An exposed β-strand edge poses a mixed chemical problem: its backbone offers hydrogen bonds, while the side chains around it range from greasy to fully charged, and a binder has to suit them all at once. The site on this target, an LSM domain-containing protein from Thermococcus, was of that kind, and the binder was an 89-residue miniprotein. All structures and binding outcomes described here were predicted by computation, and none came from an assay.

Target sequence: MSEGSPPLLEKILENWKGKKVALAVGGDHSFTGTLEEFDEEIVVLKNVIDVVGNQGKSLIVKIDDVNWIMLLE

Starting binder: MSEEELERFLRLLRKVARVAARLANLSEESPVFRRLVAALAKGLLKAMHGPFAIFIYETESPLFSVDVEDPDGLDIIRVRVPKNLEENN

Co-folded model of the target and the binder:
Amino acid sequence: MSEGSPPLLEKILENWKGKKVALAVGGDHSFTGTLEEFDEEIVVLKNVIDVVGNQGKSLIVKIDDVNWIMLLE
Amino acid sequence: MSEEELERFLRLLRKVARVAARLANLSEESPVFRRLVAALAKGLLKAMHGPFAIFIYETESPLFSVDVEDPDGLDIIRVRVPKNLEENN
């Protein structure tokens, strides 16, 4: 029944759209923000804060570079 | 770079540029859009061999800028987009 990681992850992210998430990329870099959109190549967050407190409008990361993603709501 | 890698790069660049333009309320017909695309392409070419993130700010400055940092194996491409840039001259 499982289609593998991409289809399952897409279902999970679809349920998390509009909600606050934490996302880790690369080594020890994490960001929090609202999940705005995604496709098979990228994930886009809005209202983003990094670990040191820098604020931004948007963060775009490659989905393949995401180490983990966590729902915060 | 292979043709497959180039195609993936250009597709990613187009997606990123559209997101950034949307945040800046910038028409894709604007000459400023072409400069934004060129700046993003430069940043992505520098970062394409490893993990990267694109972090987009709005700024009160009338100018956009792009910086690339590489702390601890993550290239962060910082794009500063003017908040009130529309069809100015």
């Amino acid at each position: 029944m499982s289609e593998g990681s991409p289809p399952l992850l897409e279902k999970i992210l679809e349920n998390w759209k509009g909600k606050k998430v934490a996302l880790a990329v690369g080594g020890d870099h994490s960001f929090t923000g609202t999940l705005e959109e995604f496709d098979e190549e990228i994930v886009v967050l809005k209202n983003v804060i990094d670990v040191v407190g820098n604020q931004g409008k948007s963060l775009i990361v490659k989905i393949d570079d995401v180490n983990w993603i966590m729902l915060l709501e | 770079m292979s043709e497959e890698e180039l195609e993936r790069f250009l597709r990613l660049l187009r997606k990123v540029a559209r997101v950034a333009a949307r945040l800046a309320n910038l028409s894709e017909e604007s000459p400023v859009f072409r400069r934004l695309v060129a700046a993003l392409a430069k940043g992505l070419l520098k970062a394409m061999h490893g993990p990267f993130a694109i972090f987009i700010y709005e700024t009160e400055s009338p100018l956009f800028s792009v910086d690339v940092e590489d702390p601890d194996g993550l290239d962060i491409i910082r794009v500063r987009v003017p908040k009130n840039l529309e069809e100015n001259n």

In the starting model, the binder's first strand paired with the target's edge, with binder I54 and I56 making backbone hydrogen bonds to target K57, S58 and I60. The binder's first helix laid V16 and V19 over a nonpolar patch around target I60, and its R11, K15 and R22 formed salt bridges with nearby acidic target residues. Each variant was made from the best design so far and ranked against it.

The first variant changed F to V at position 52, in the binder's first strand, where the phenylalanine rested against target K62. Predicted affinity went up, and the mutation was kept. V52 still touched K62 and added a hydrogen bond from its backbone to target D65, although binder V19 lost contact with target V44. Valine favors strand geometry and may have set this stretch of backbone in a better position.

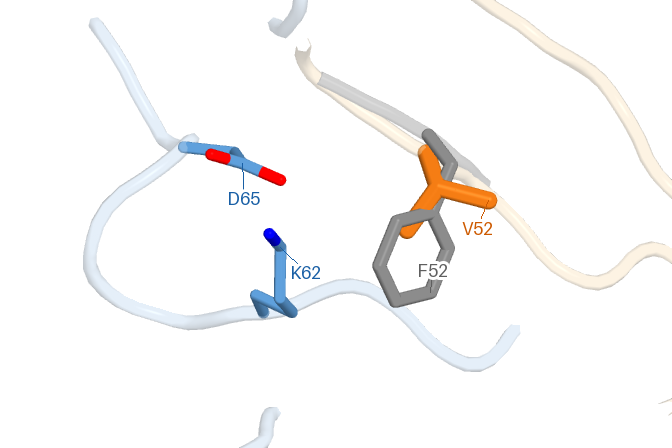
F to V at position 52 beside target K62 and D65, with the old side chain in gray, the new one in orange and the target's residues in blue. Throughout, dashed lines are the polar contacts of just the one model drawn; the text goes by what most predictions agree on, which may be fewer bonds.

Next came F to N at position 55, on the same strand, where the ring lay against target V48, G56 and L59. The variant's modelled grip was about as tight as before, and it was not adopted. N55 touched only L59, which suggested that the ring's other contacts had been worth little on balance.

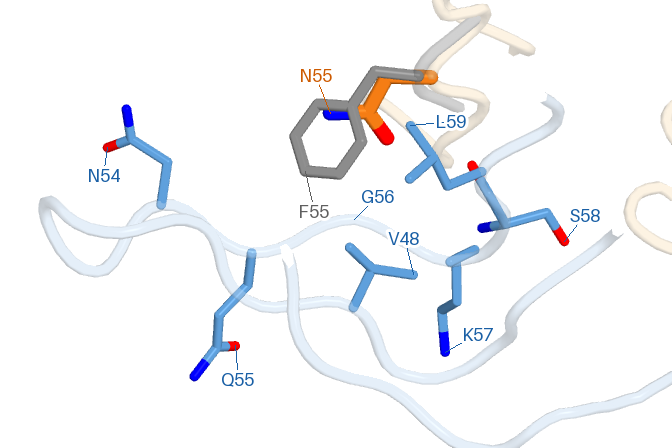
F to N at position 55, with target V48, G56 and L59 among the surrounding residues.

Another variant combined F to Y at position 55 with P to E at position 71. F55 lay against target V48, G56 and L59, while P71, in the second strand, leaned on target H29 and hydrogen-bonded to it through the backbone. With both mutations introduced, binding was predicted to improve, and both were carried forward. Y55 retained the ring's contacts, reached target F31 and D50, and hydrogen-bonded to the backbone of target N54 and G56. E71 kept only the backbone bond to H29. Anchoring by the tyrosine hydroxyl was a plausible cause, but neither mutation was tested alone.

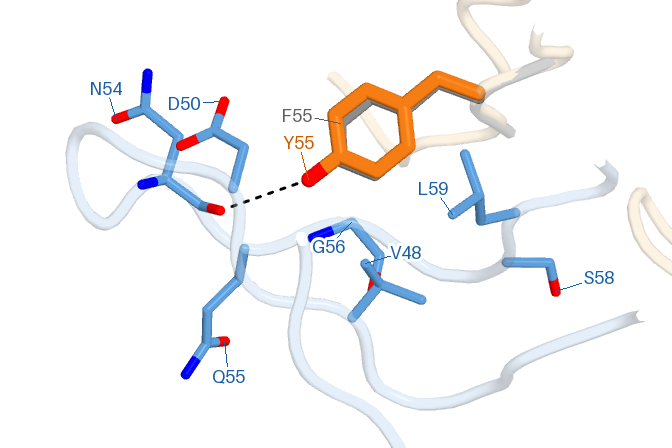
F to Y at position 55, near target V48, D50, N54, G56 and L59.

The mutation N to Q at position 25 lengthened a binder loop residue that only grazed target K57. Predicted affinity was severely compromised, so N25 stayed. Q25 made no lasting target contact. Binder K15 lost its salt bridges to target D39 and E41, which paired with binder K42 instead, and binder A41 replaced V19 against target I60. This small chemical change seemed to have altered how the helices sat on the target.

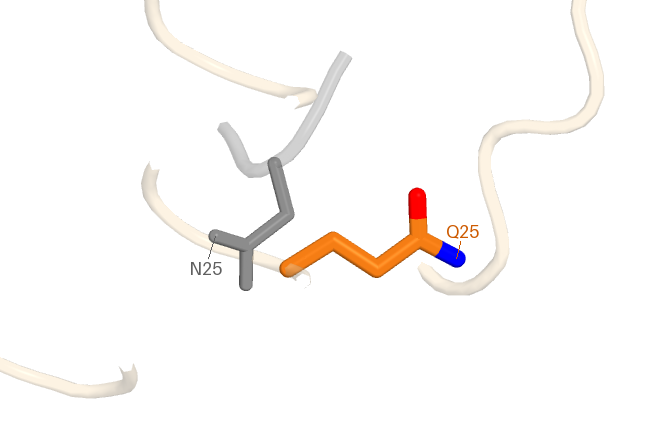
N to Q at position 25, with the old binder laid onto the new pose and no target residue near enough to draw.

In the second helix, A to L at position 47 enlarged a residue at the fringe of target K62. Computed binding was far weaker than that of the best design so far, and the variant was dropped. L47 had no steady contact with the target, and binder E71 came to rest against target H29. These contacts did not explain the loss.

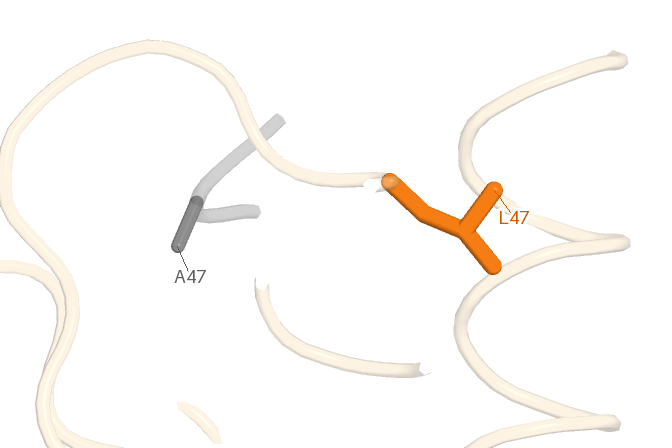
A to L at position 47, with the old binder superimposed on the new pose and no target residue within drawing range.

In the first helix, A to R at position 20 replaced a methyl group that lightly brushed target I60. Predicted affinity fell sharply, and alanine was retained. R20 found no stable target partner, and the binder shifted. Its K15 salt bridges and the contact of V19 with target I60 disappeared, while binder R34 met target E36 and binder A41 met I60. There was probably no room for a long, charged side chain in the original arrangement.

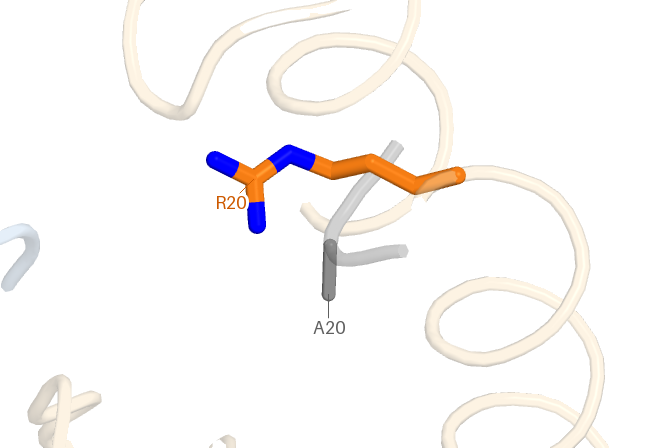
A to R at position 20, with the old binder overlaid on the new pose and no target residue close enough to show.

The mutation L to H at position 74, in the third strand, altered a side chain that sat against target V25 and H29. The modelled grip was much looser than before, and leucine stayed. H74 touched H29 but not V25, and binder L23 lost its backbone bond to target K57 and its contact with target S58. A polar imidazole was likely a poor substitute for leucine next to a valine.

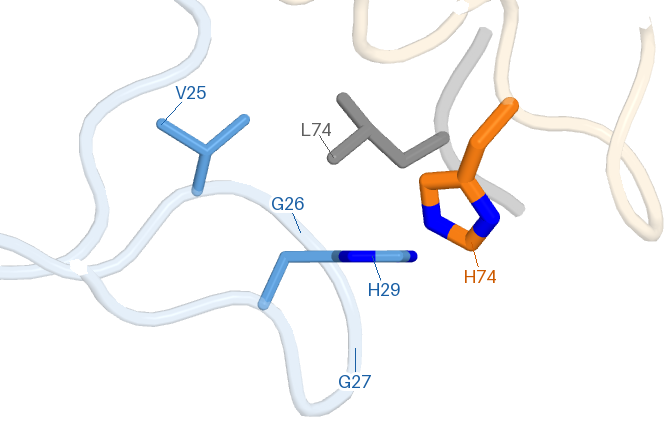
L to H at position 74, beside target V25, G26, G27 and H29.

The next variant paired R to V at position 22 with I to M at position 56. R22, in the first helix, formed a salt bridge with target E37, while I56 paired with the backbone of target K57 and S58 and rested on S58. Introducing the two was predicted to weaken binding greatly, and neither was kept. M56 preserved the strand contacts, but V22 had no steady target partner. Binder K15 also lost its salt bridges and V19 left target I60, as binder A41 and K42 moved in. The pattern pointed toward an unseated first helix, though either mutation could have contributed.

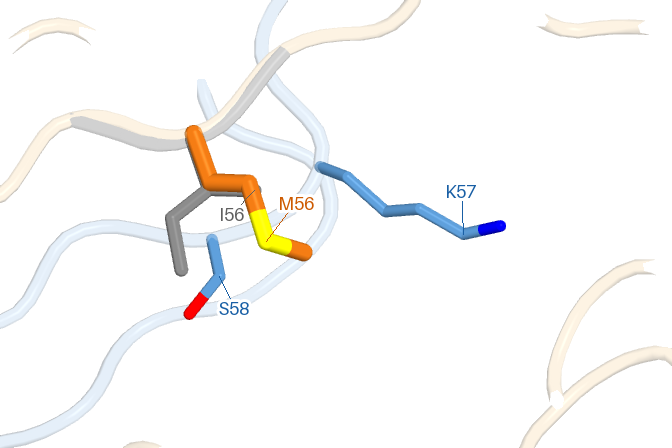
I to M at position 56, alongside target K57 and S58.

Y to F at position 55 was then combined with E to W at position 58. Y55 contacted target F31, V48, D50, G56 and L59 and bonded to the target backbone, whereas E58, further along the strand, only skimmed target K57. Predicted affinity was heavily compromised, and the pair was set aside. F55 lost those hydrogen bonds and the contacts with F31 and D50, while W58 lay against K57. Binder L23 and V52 lost contacts too. This fitted a useful role for the hydroxyl, without separating its removal from the arrival of a bulky tryptophan.

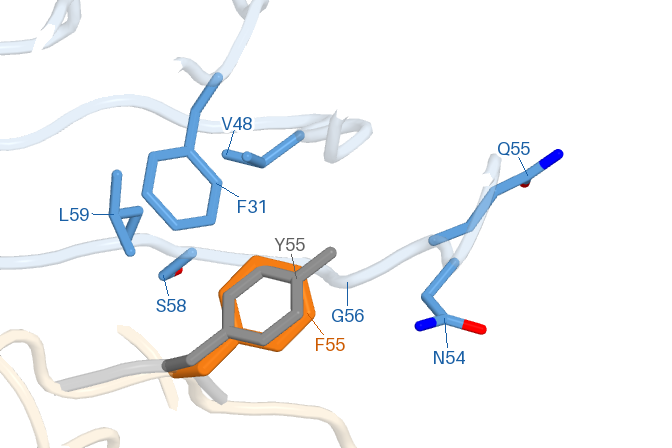
Y to F at position 55, near target F31, V48, N54, G56 and L59.

Another pairing was L to Q at position 12 with Y to R at position 55. L12, in the first helix, made glancing contact with target I42 and K62, and Y55 held its hydrogen-bonded place beside target V48 and L59. Computed binding was far weaker than that of the best design so far, which stood unchanged. Q12 grazed only K62. R55 formed a salt bridge with target D50 and still reached target F31 and the N54 backbone, but gave up V48, G56 and L59. The new charge pair apparently could not offset the cost of one or both mutations.

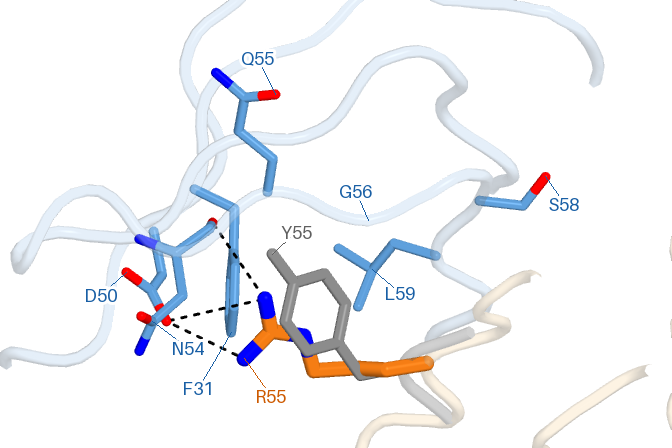
Y to R at position 55, with target F31, D50, N54 and L59 among the residues shown.

The mutation L to F at position 74 put an aromatic ring where leucine met target V25 and H29. Predicted affinity went down, and L74 remained. F74 kept both neighbors and added target F31, but binder Y55 lost its hydrogen bonds to the target backbone, and binder L23 slipped off target S58. The larger ring may have gained local contact at the expense of fit elsewhere. Taken with the histidine result, this suggested that an aliphatic shape suited the position.

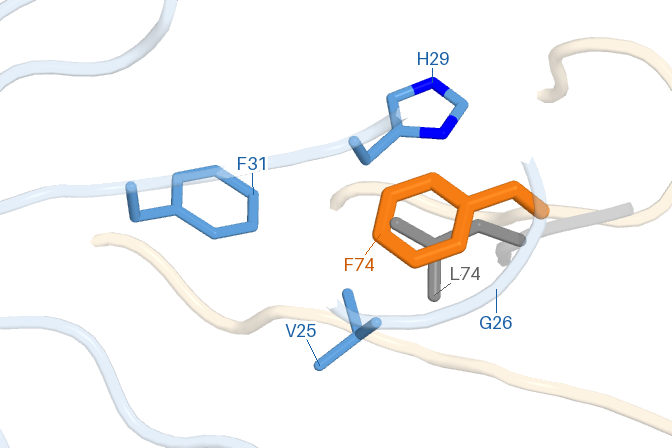
L to F at position 74, beside target V25, G26, H29 and F31.

In the first helix, L to D at position 23 replaced a residue that touched target V44, S58 and I60 and bonded through its backbone to target K57. The modelled grip was tighter than before, and this variant became the best design so far. D23 kept the backbone bond, lay against K57 and hydrogen-bonded to S58, while giving up V44 and I60. Elsewhere, binder E71 settled against target H29 and binder Y57 left target G56. A short carboxylate probably suited the neighboring serine and positively charged lysine well enough to outweigh the lost nonpolar contact.

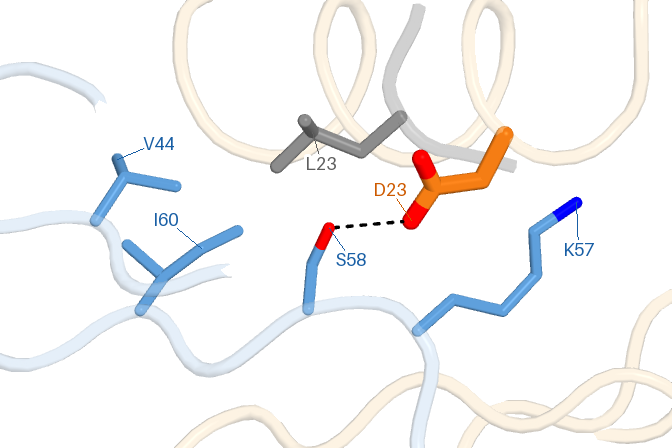
L to D at position 23, among target V44, K57, S58 and I60.

In the first strand, A to I at position 53 enlarged a residue that scarcely reached target L59, I60 and V61. With isoleucine introduced, binding was expected to stay about the same, so alanine was left in place. I53 nestled against target V25, F31, L59 and V61, while binder P51 lost contact with target G26 and binder E58 lost its salt bridge to target K57. The gains and losses may have cancelled.

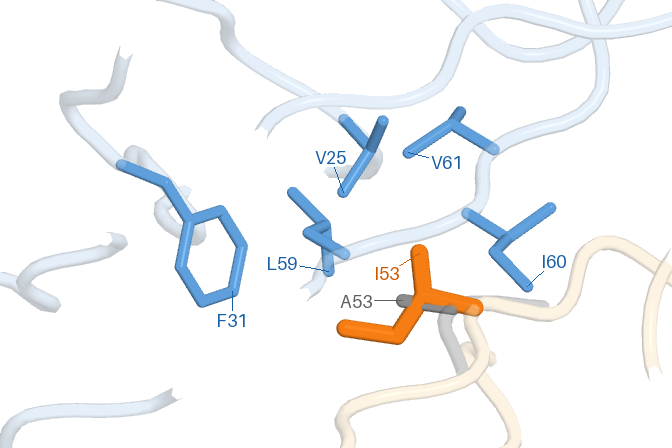
A to I at position 53, facing target V25, F31, L59, I60 and V61.

The mutation D to I at position 23 exchanged the aspartate that engaged target K57 and S58 for a branched hydrocarbon. Predicted affinity was compromised, and D23 was retained. I23 touched both residues and kept the backbone bond to K57, but the hydrogen bond to S58 was gone. Since leucine and isoleucine both ranked below aspartate, polar bonding seemed to matter more here than nonpolar bulk.

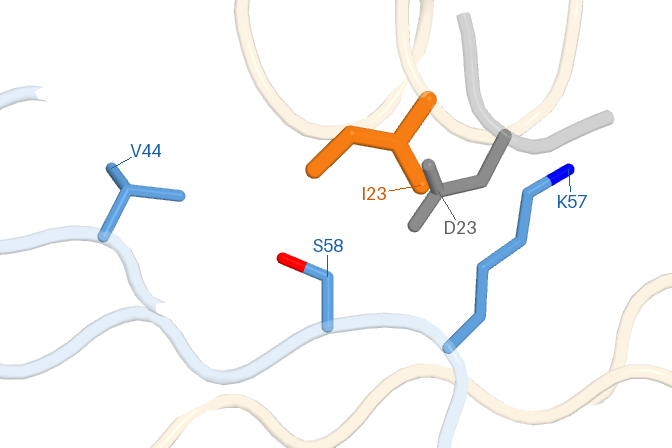
D to I at position 23, next to target V44, K57 and S58.

The mutation L to E at position 12 changed a leucine that, in the best design so far, rested against target K62. Computed binding was far weaker than for that design, and leucine stayed. E12 only brushed K62 and formed no salt bridge with it, while binder D23 drew close to the like-charged target E36 and no longer lay against target K57. Both variants with a polar residue at position 12 fared badly, so the leucine may have helped seat the helix.

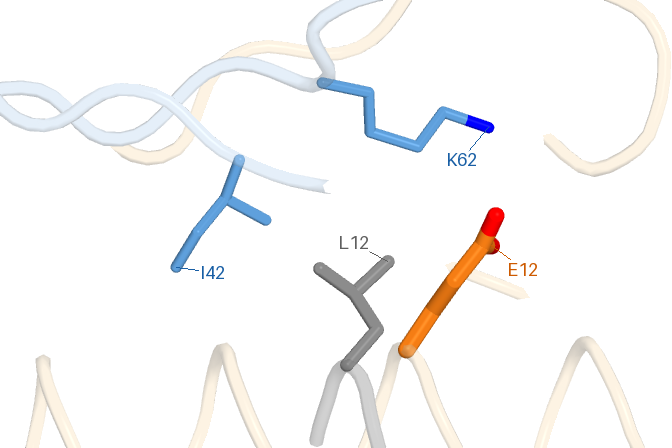
L to E at position 12, near target I42 and K62.

The mutation A to K at position 53 replaced the alanine lying just within reach of target L59, I60 and V61. Predicted affinity dropped steeply, and the mutation was discarded. K53 contacted target F31 and L59, while binder P51 parted from target G26 and binder E71 lost its backbone bond to target H29. Because isoleucine had been tolerated, the likelier problem was an unpaired charge in nonpolar surroundings rather than added size alone.

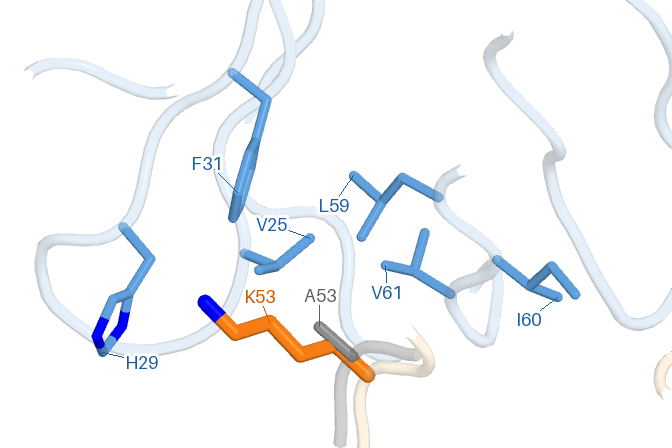
A to K at position 53, with target V25, H29, F31, L59, I60 and V61.

The mutation E to Q at position 58 neutralized a side chain that lay along target K57 and formed a salt bridge with it. The modelled grip was neither clearly tighter nor looser, and E58 was kept. Q58 maintained the contact without the salt bridge, suggesting that this charge pair contributed little.

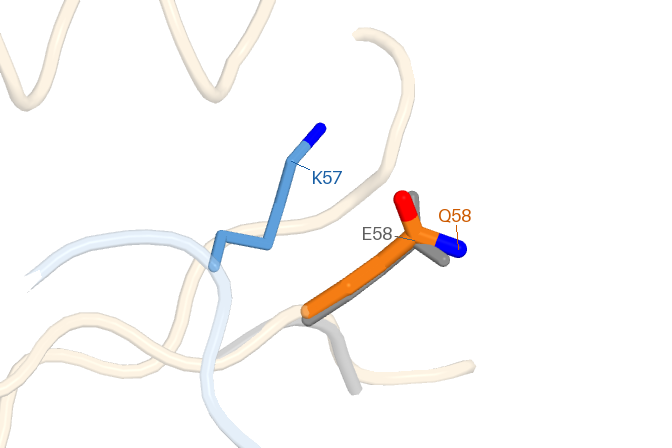
E to Q at position 58, beside target K57.

The best design overall carried L to D at position 23, F to V at position 52, F to Y at position 55 and P to E at position 71. Its predicted binding ranked far above that of the starting binder, and its interface was modelled with confidence.

Final binder: MSEEELERFLRLLRKVARVAARDANLSEESPVFRRLVAALAKGLLKAMHGPVAIYIYETESPLFSVDVEDEDGLDIIRVRVPKNLEENN

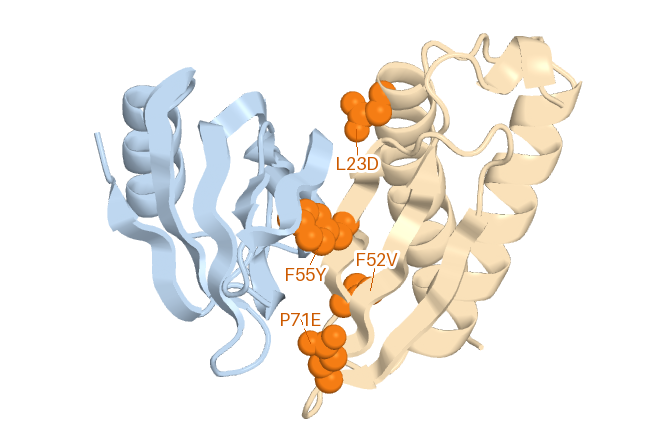
The whole final complex, with the target in pale blue, the binder in pale orange and the side chains that differ from the start as orange spheres.

Taken together, the predictions favored a binder that paired its strand, through I54 and I56, with the backbone of target K57, S58 and I60. Along that strand they preferred valine to phenylalanine at position 52. They also favored designs with tyrosine at 55, offering a ring for target V48 and L59 and a hydroxyl for the nearby backbone, although its benefit was never separated from accompanying mutations such as the glutamate at 71. Binder position 53 accepted alanine or isoleucine, and position 58 glutamate or glutamine. Leucine at 74 suited target V25 and H29 better than either ring tried there.

On the binder's first helix, the favored arrangement had nonpolar L12, V16 and V19, a small residue at 20, and an aspartate at 23 able to hydrogen-bond to target S58. Positive side chains at binder positions 11, 15 and 22 faced the target's acidic E36, E37, D39 and E41. The predictions argued against lysine at 53, arginine at 20 and polar residues at 12. They also warned against assuming that positions with little target contact were free to change, since glutamine at 25 and leucine at 47 each brought a large loss of predicted affinity.